Student: The target is a nucleotidyltransferase domain-containing protein from Synechococcales, possibly just one domain, and the binder is a 78-residue minibinder.

Target sequence: MAPQSQVAAEPAQIKADAVPEDVDLIVLFGSRAKGTHAPSSDWDIGICFQHDPDQPLRLFELDTLIAPLLGCSSDSIDLVDLEHSSYLLQRVVAEDGRLLFERHPGHYLNYCSRAIRQWADWCRREQKLTHERELLKA

Starting binder: MELFPDLPPPARVARLERLARFLLRQVRRQHEDDPRIIAEAERIGDEVEAVIEDPSLDDDEKIRRLEALIERYLALLR

Backbone model:
């Protein structure tokens, strides 16, 4: 029986000058960041980029520009907008993410701090609402 | 909207299908806690599959229908 392939390959080292100018942050998250992935798992890649309302499909275009920087086919990555994702996803990225690129030092740290505070605030609000709903039940 | 107008029609259909699947993933991630939006996104996804699999549609008609469905996804992301 052939040994099961453990994909330990790192994403290709990213050359900063090859990153599109509107991309400010690239983070690996999900099963590959945690080392719990199957060999066929997609690469979960979160980005922060400068939104242009005249380019509503920019994220899809970035899929094809980012994948080669990581040494991946665009069919094998799952690109996520880190600014417009759920509070839970932002917290997962903050907790388990691996920074691949930041245009400005400290950006990822600030993102993580915000994501953790947003999640804590959301949980407090949900706990309060759940308690209030329980008090109103007959 | 007119997406990827420089591609030949079969390649345009393939690219629009890939875009539609991409947008469904984005709606799922952005609105995971809103069952009404998720249900609408899933209905749009079913229509995309129906267009792709309909043998009576030529590529130009598939393009027209897929572009309309993509506009519906974009509305959910706004």

What is the site like?

Tutor: The target offers a greasy patch at Pro56, Leu57, Leu59 and Phe60, a strand from Asp78 to Asp81, and a loop from His84 to Ser86. The binder meets it mainly with helix 1. All structures and binding outcomes here are computed, and none has been measured.

Student: What does the first trial, F4V/Q26Y/R29Y, do?

Tutor: Predicted affinity falls. In the parent sequence, the best design so far, binder loop residue Phe4 touches target Phe60. On helix 1, Gln26 hydrogen-bonds to the target's Leu79 backbone, and Arg29 pairs with its Asp44 and Asp78. The variant has no reliable pose, so the cause is unclear.

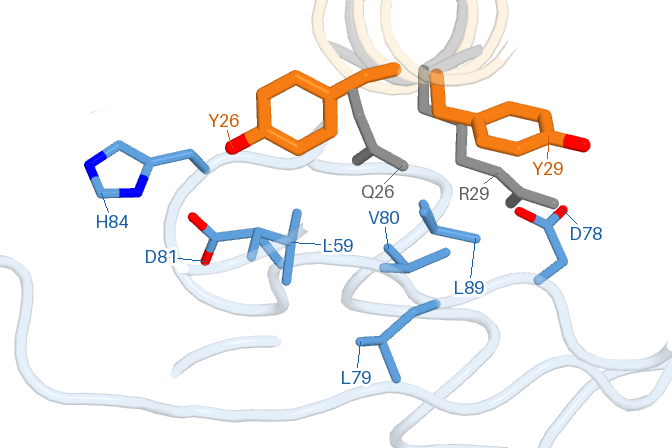
R29Y and Q26Y are overlaid on the parent pose near target Leu59 and Asp78, with old side chains gray, new ones orange and target residues blue. Throughout, dashed lines are the polar contacts of just the one model drawn; the text follows the consensus of the predictions, so the two can differ.

Student: And L19E/Q26L/R29K?

Tutor: A large predicted loss, again without a dependable pose. Helix 1's Leu19 lies against target Leu57 and Phe60, where a charge plausibly fits badly, and leucine at 26 cannot make glutamine's side-chain hydrogen bond.

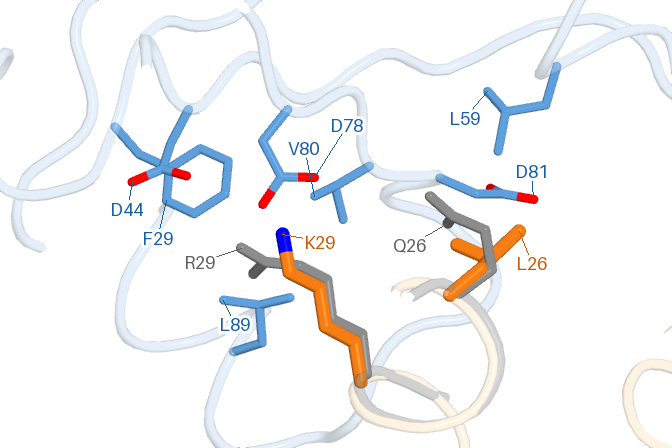
R29K and Q26L are overlaid on the parent pose near target Asp44, Leu59 and Asp78.

Student: What about L19Y/F22Y/R25I, all on helix 1?

Tutor: It ranks far worse, and its placement is uncertain. The parent's Phe22 rests on target Leu59 and Phe60, and Arg25 forms a salt bridge with target Asp78. Tyrosines may crowd the patch, while isoleucine removes the charge.

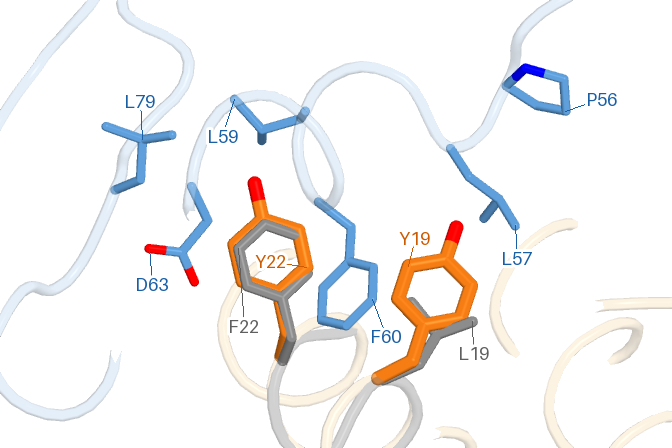
F22Y and L19Y are overlaid on the parent pose near target Leu57, Leu59 and Phe60.

Student: How does R18L/L19M/R25L fare?

Tutor: It scores far below the parent, with no trustworthy pose. Arg18, also on helix 1, normally touches target Phe60 and bonds with Asp63, Ser74 and Asp75. Removing two arginines that face aspartates is a likely cost.

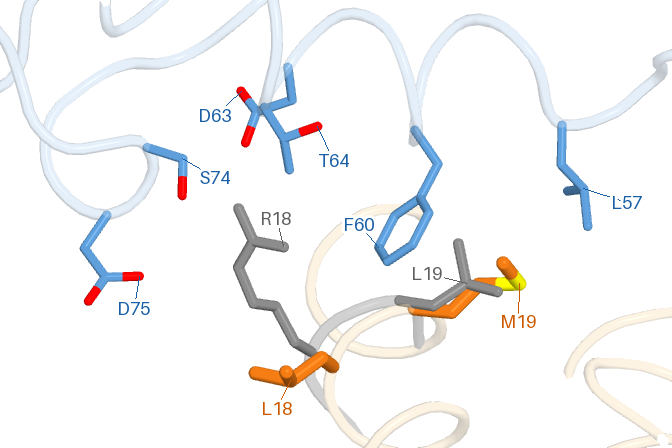
R18L and L19M are shown near target Phe60, Asp63 and Asp75.

Student: What happens with F4W/L19A?

Tutor: Predicted affinity rises, and both mutations carry forward. Trp4 keeps target Phe60, adds Leu57 and hydrogen-bonds to Glu61, which phenylalanine's ring cannot do. Ala19 touches only Phe60, while binder Leu23 and Leu74 gain target Leu57 and Pro56, respectively. Alanine may make room, but neither mutation is tested alone.

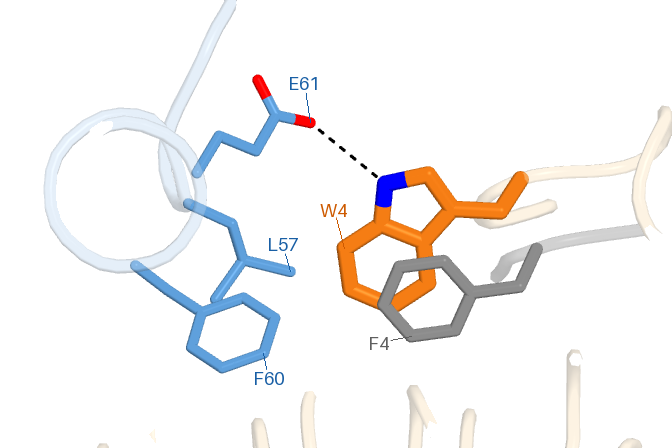
F4W is shown beside target Leu57, Phe60 and Glu61.

Student: Next, L3F/R29Y/Y73F?

Tutor: This is predicted to bind better and becomes the parent sequence. Tyr29 trades the salt bridge to target Asp78 for a hydrogen bond, keeps Val80, reaches Leu89 and makes a backbone-to-backbone bond with Ser86. Phe3, in the opening loop, stays on target Leu57, and helix 3's position 73 still lacks a steady contact. Binder Met1 and Gln30 gain target Pro56 and His84, respectively. R29Y also appears in the first trial, so its company evidently matters.

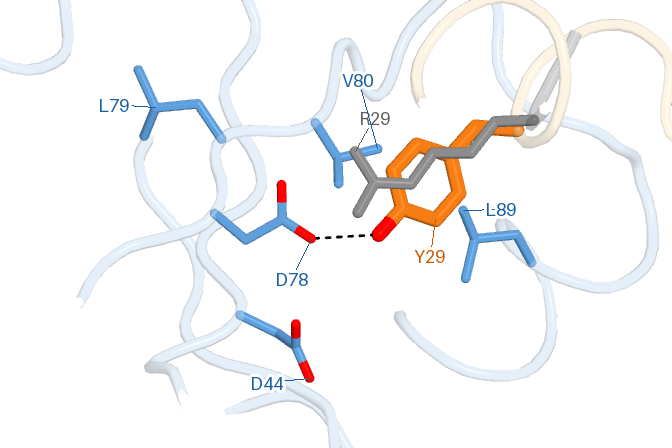
R29Y is shown beside target Asp78, Val80 and Leu89.

Student: And A19V/E32L?

Tutor: It ranks worse. Val19 reaches target Leu57, but binder Ile70 loses that residue and Trp4 loses its bond to target Glu61, perhaps through crowding. In the loop after helix 1, Leu32 only grazes target Ser86, to which Glu32 hydrogen-bonds.

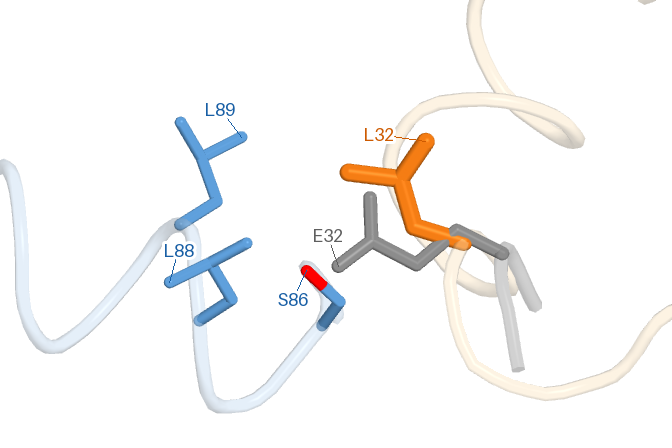
E32L is shown near target Ser86, Leu88 and Leu89.

Student: What does R18V/Q26M/Y29Q do?

Tutor: Predicted affinity falls sharply. Val18 keeps target Phe60 but loses the Asp75 salt bridge. Met26 keeps Leu59 but drops the bond to Leu79's backbone, and Gln29 merely brushes the strand. Polar anchors and ring packing disappear together.

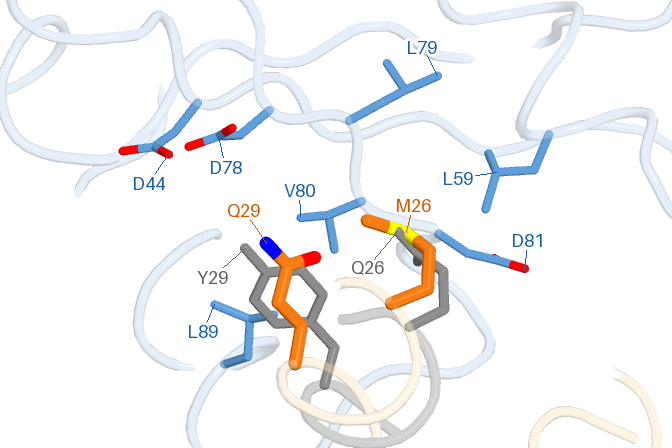
Y29Q and Q26M are shown near target Leu59, Asp78, Leu79 and Val80.

Student: How about R18K/Y29S?

Tutor: It scores below the parent. Lys18 preserves the contacts with target Phe60 and Asp75, so suspicion falls on Ser29. It keeps the backbone bond to target Ser86 but seems too short for Asp78, Val80 and Leu89.

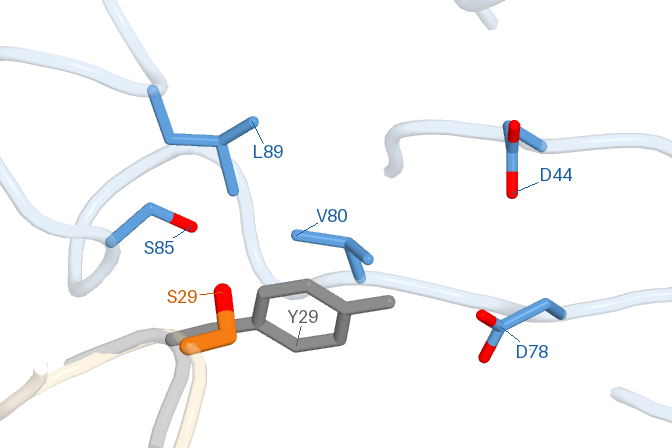
Y29S is shown near target Asp78, Val80 and Leu89.

Student: And M1I/Y29D?

Tutor: The predicted loss is large. At the binder's tip, Ile1 touches target Pro56 as methionine does, but Asp29 holds no steady contact. It lacks the ring and may be repelled by target Asp78.

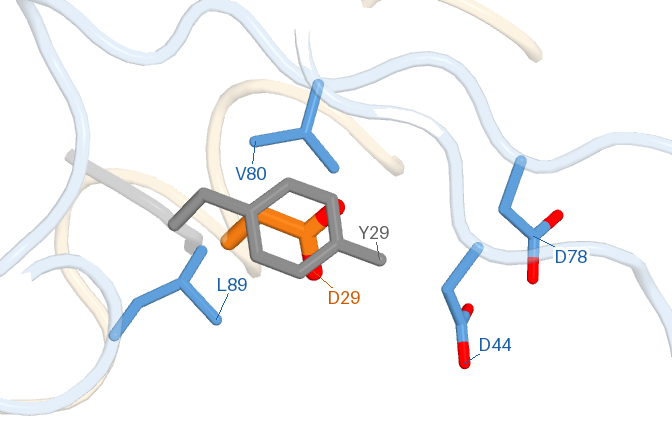
Y29D is shown near target Asp44, Asp78 and Val80.

Student: What comes of F22H/Q26R/E32L?

Tutor: It is predicted to bind much worse. The more polar His22 keeps target Phe60 but loses Leu59. Arg26 touches Leu59 without bonding to Leu79, and Leu32 only skims Ser86 and Leu89. Any of these could contribute.

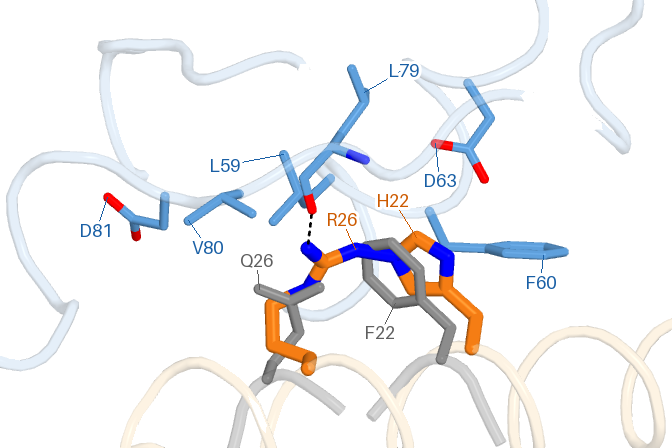
Q26R and F22H are shown near target Leu59, Phe60 and Leu79.

Student: What about L23K/R25K on helix 1?

Tutor: Predicted affinity is about unchanged, and the parent sequence stays. Lys25 keeps the salt bridge to target Asp78. Lys23 still lies on Leu57 and adds a hydrogen bond to Pro56's backbone. That may offset binder Gln26 losing its bond to target Leu79 and binder Arg78 leaving target His84.

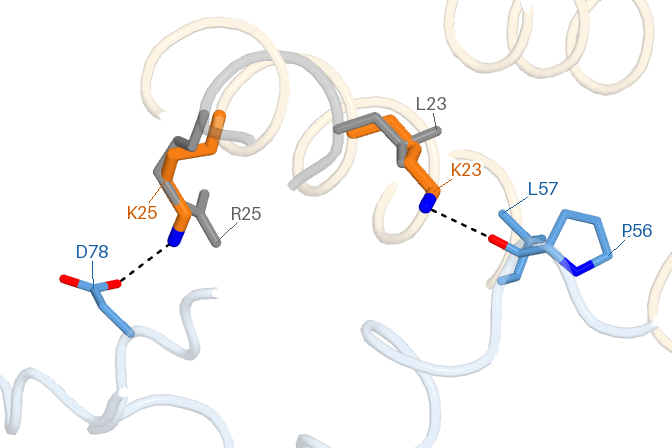
L23K and R25K are shown beside target Pro56, Leu57 and Asp78.

Student: And A19L/F22L/Q26V?

Tutor: It ranks far worse, with no credible pose. Possible causes are renewed bulk at 19, losing the ring over target Leu59 and Phe60, and valine's inability to bond to Leu79 through its side chain.

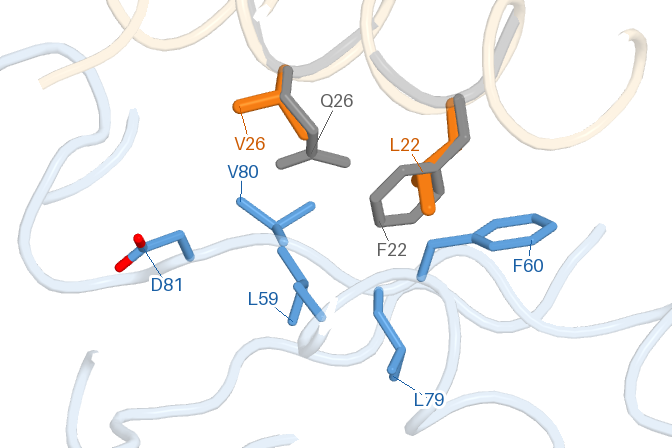
F22L and Q26V are overlaid on the parent pose near target Leu59, Phe60 and Leu79.

Student: How does Q30D/I70V do?

Tutor: Predicted affinity drops steeply. Helix 3's Val70 still touches target Leu57, but on helix 1 Asp30 scarcely reaches His84, where glutamine rests. Binder Tyr29 loses its bond to target Asp78, and Glu32 its packing on Ser86, suggesting that this end is unsettled.

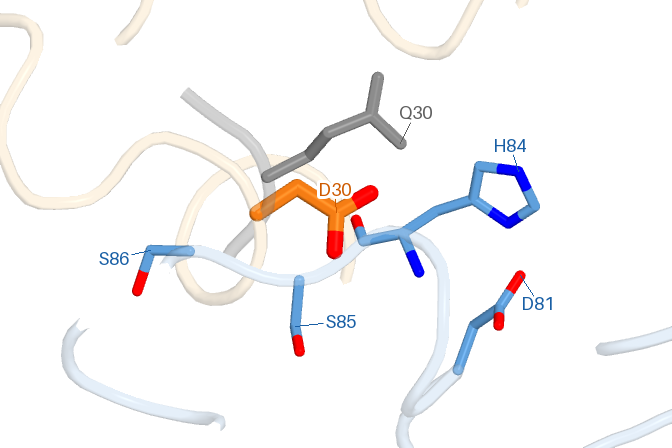
Q30D is shown near target Asp81, His84 and Ser85.

Student: What about R28G/E32P/S56A?

Tutor: A predicted gain, and all three carry forward. Pro32 rests on target Ser86 without glutamate's hydrogen bond, and binder Phe3 adds target Pro56. Binder positions 28, on helix 1, and 56, in a loop, have no steady target contact before or after. Proline may stiffen its loop, but the contacts do little to explain the gain.

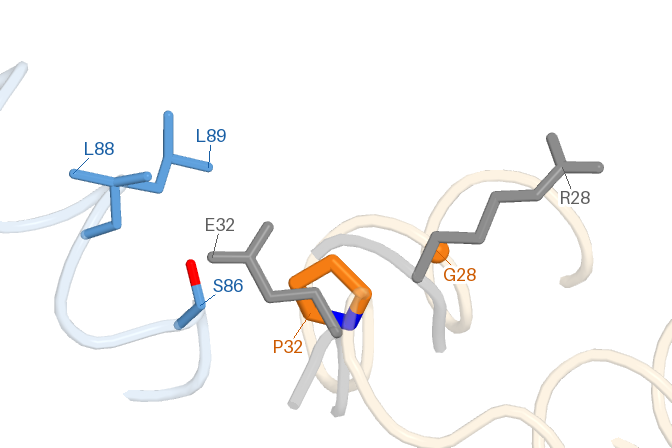
E32P and R28G are shown with target Ser86, Leu88 and Leu89.

Student: And F3P/P32G/I70H?

Tutor: It scores far below the new parent. Pro3 keeps target Leu57 but loses Pro56, flexible Gly32 lets go of Ser86, and His70 hardly meets Leu57. Packing thins at both ends of the site, which probably accounts for the fall.

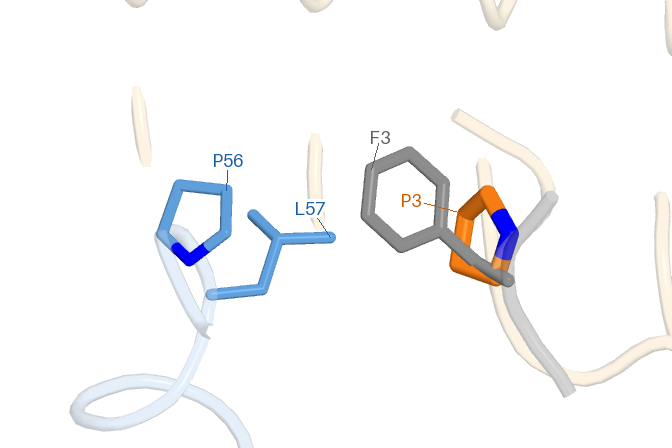
F3P is shown beside target Pro56 and Leu57.

Student: What does R18V/R25L/Y29V do?

Tutor: It brings a large predicted loss. Val18 touches target Phe60, as this parent's arginine does. Leu25 loses the Asp78 salt bridge and Val29 keeps only Val80, so neither engages that aspartate, a likely cost.

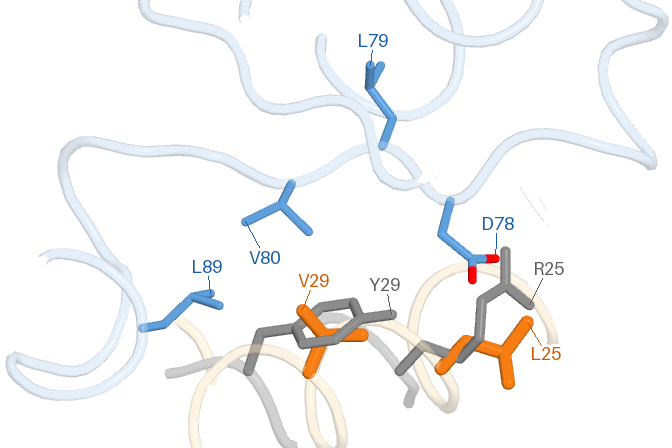
Y29V and R25L are shown near target Asp78, Val80 and Leu89.

Student: Which design is best overall?

Tutor: The one carrying L3F/F4W/L19A/R28G/R29Y/E32P/S56A/Y73F. It is predicted to bind far better than the start, with a confidently modelled interface.

Final binder: MEFWPDLPPPARVARLERAARFLLRQVGYQHPDDPRIIAEAERIGDEVEAVIEDPALDDDEKIRRLEALIERFLALLR

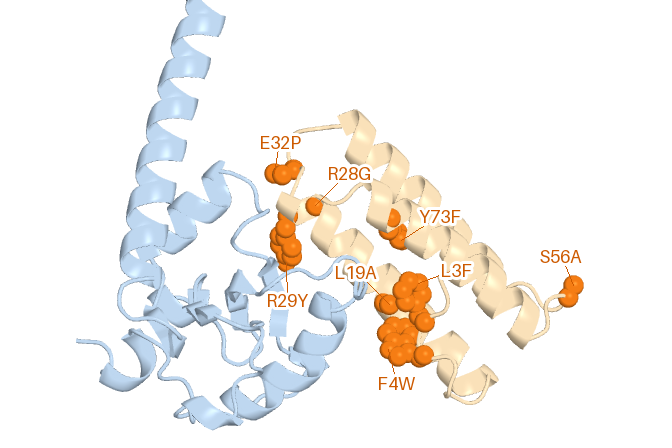
The final complex shows the target in pale blue, the binder in pale orange and side chains that differ from the start as orange spheres.

Student: So what does this target want from a binder?

Tutor: The predictions favor aromatic rings at binder positions 3, 4 and 22 over target Pro56, Leu57, Leu59 and Phe60, with Trp4 also bonding to Glu61. Nearby they favor a small residue at 19 and an aliphatic one at 70. Along the target strand they favor a positive charge at 25 for Asp78, Gln26 for Leu79's backbone, and Tyr29 for Asp78, Val80 and Leu89. Gln30 and Pro32 meet the target's His84 and Ser86.

Designs rank worse with more bulk at 19, hydrophobic replacements for Arg18 or Arg25, any tested substitute for Phe22 or Gln26, or aspartate at 29 or 30. Since the mutations all come in groups, each preference remains an inference.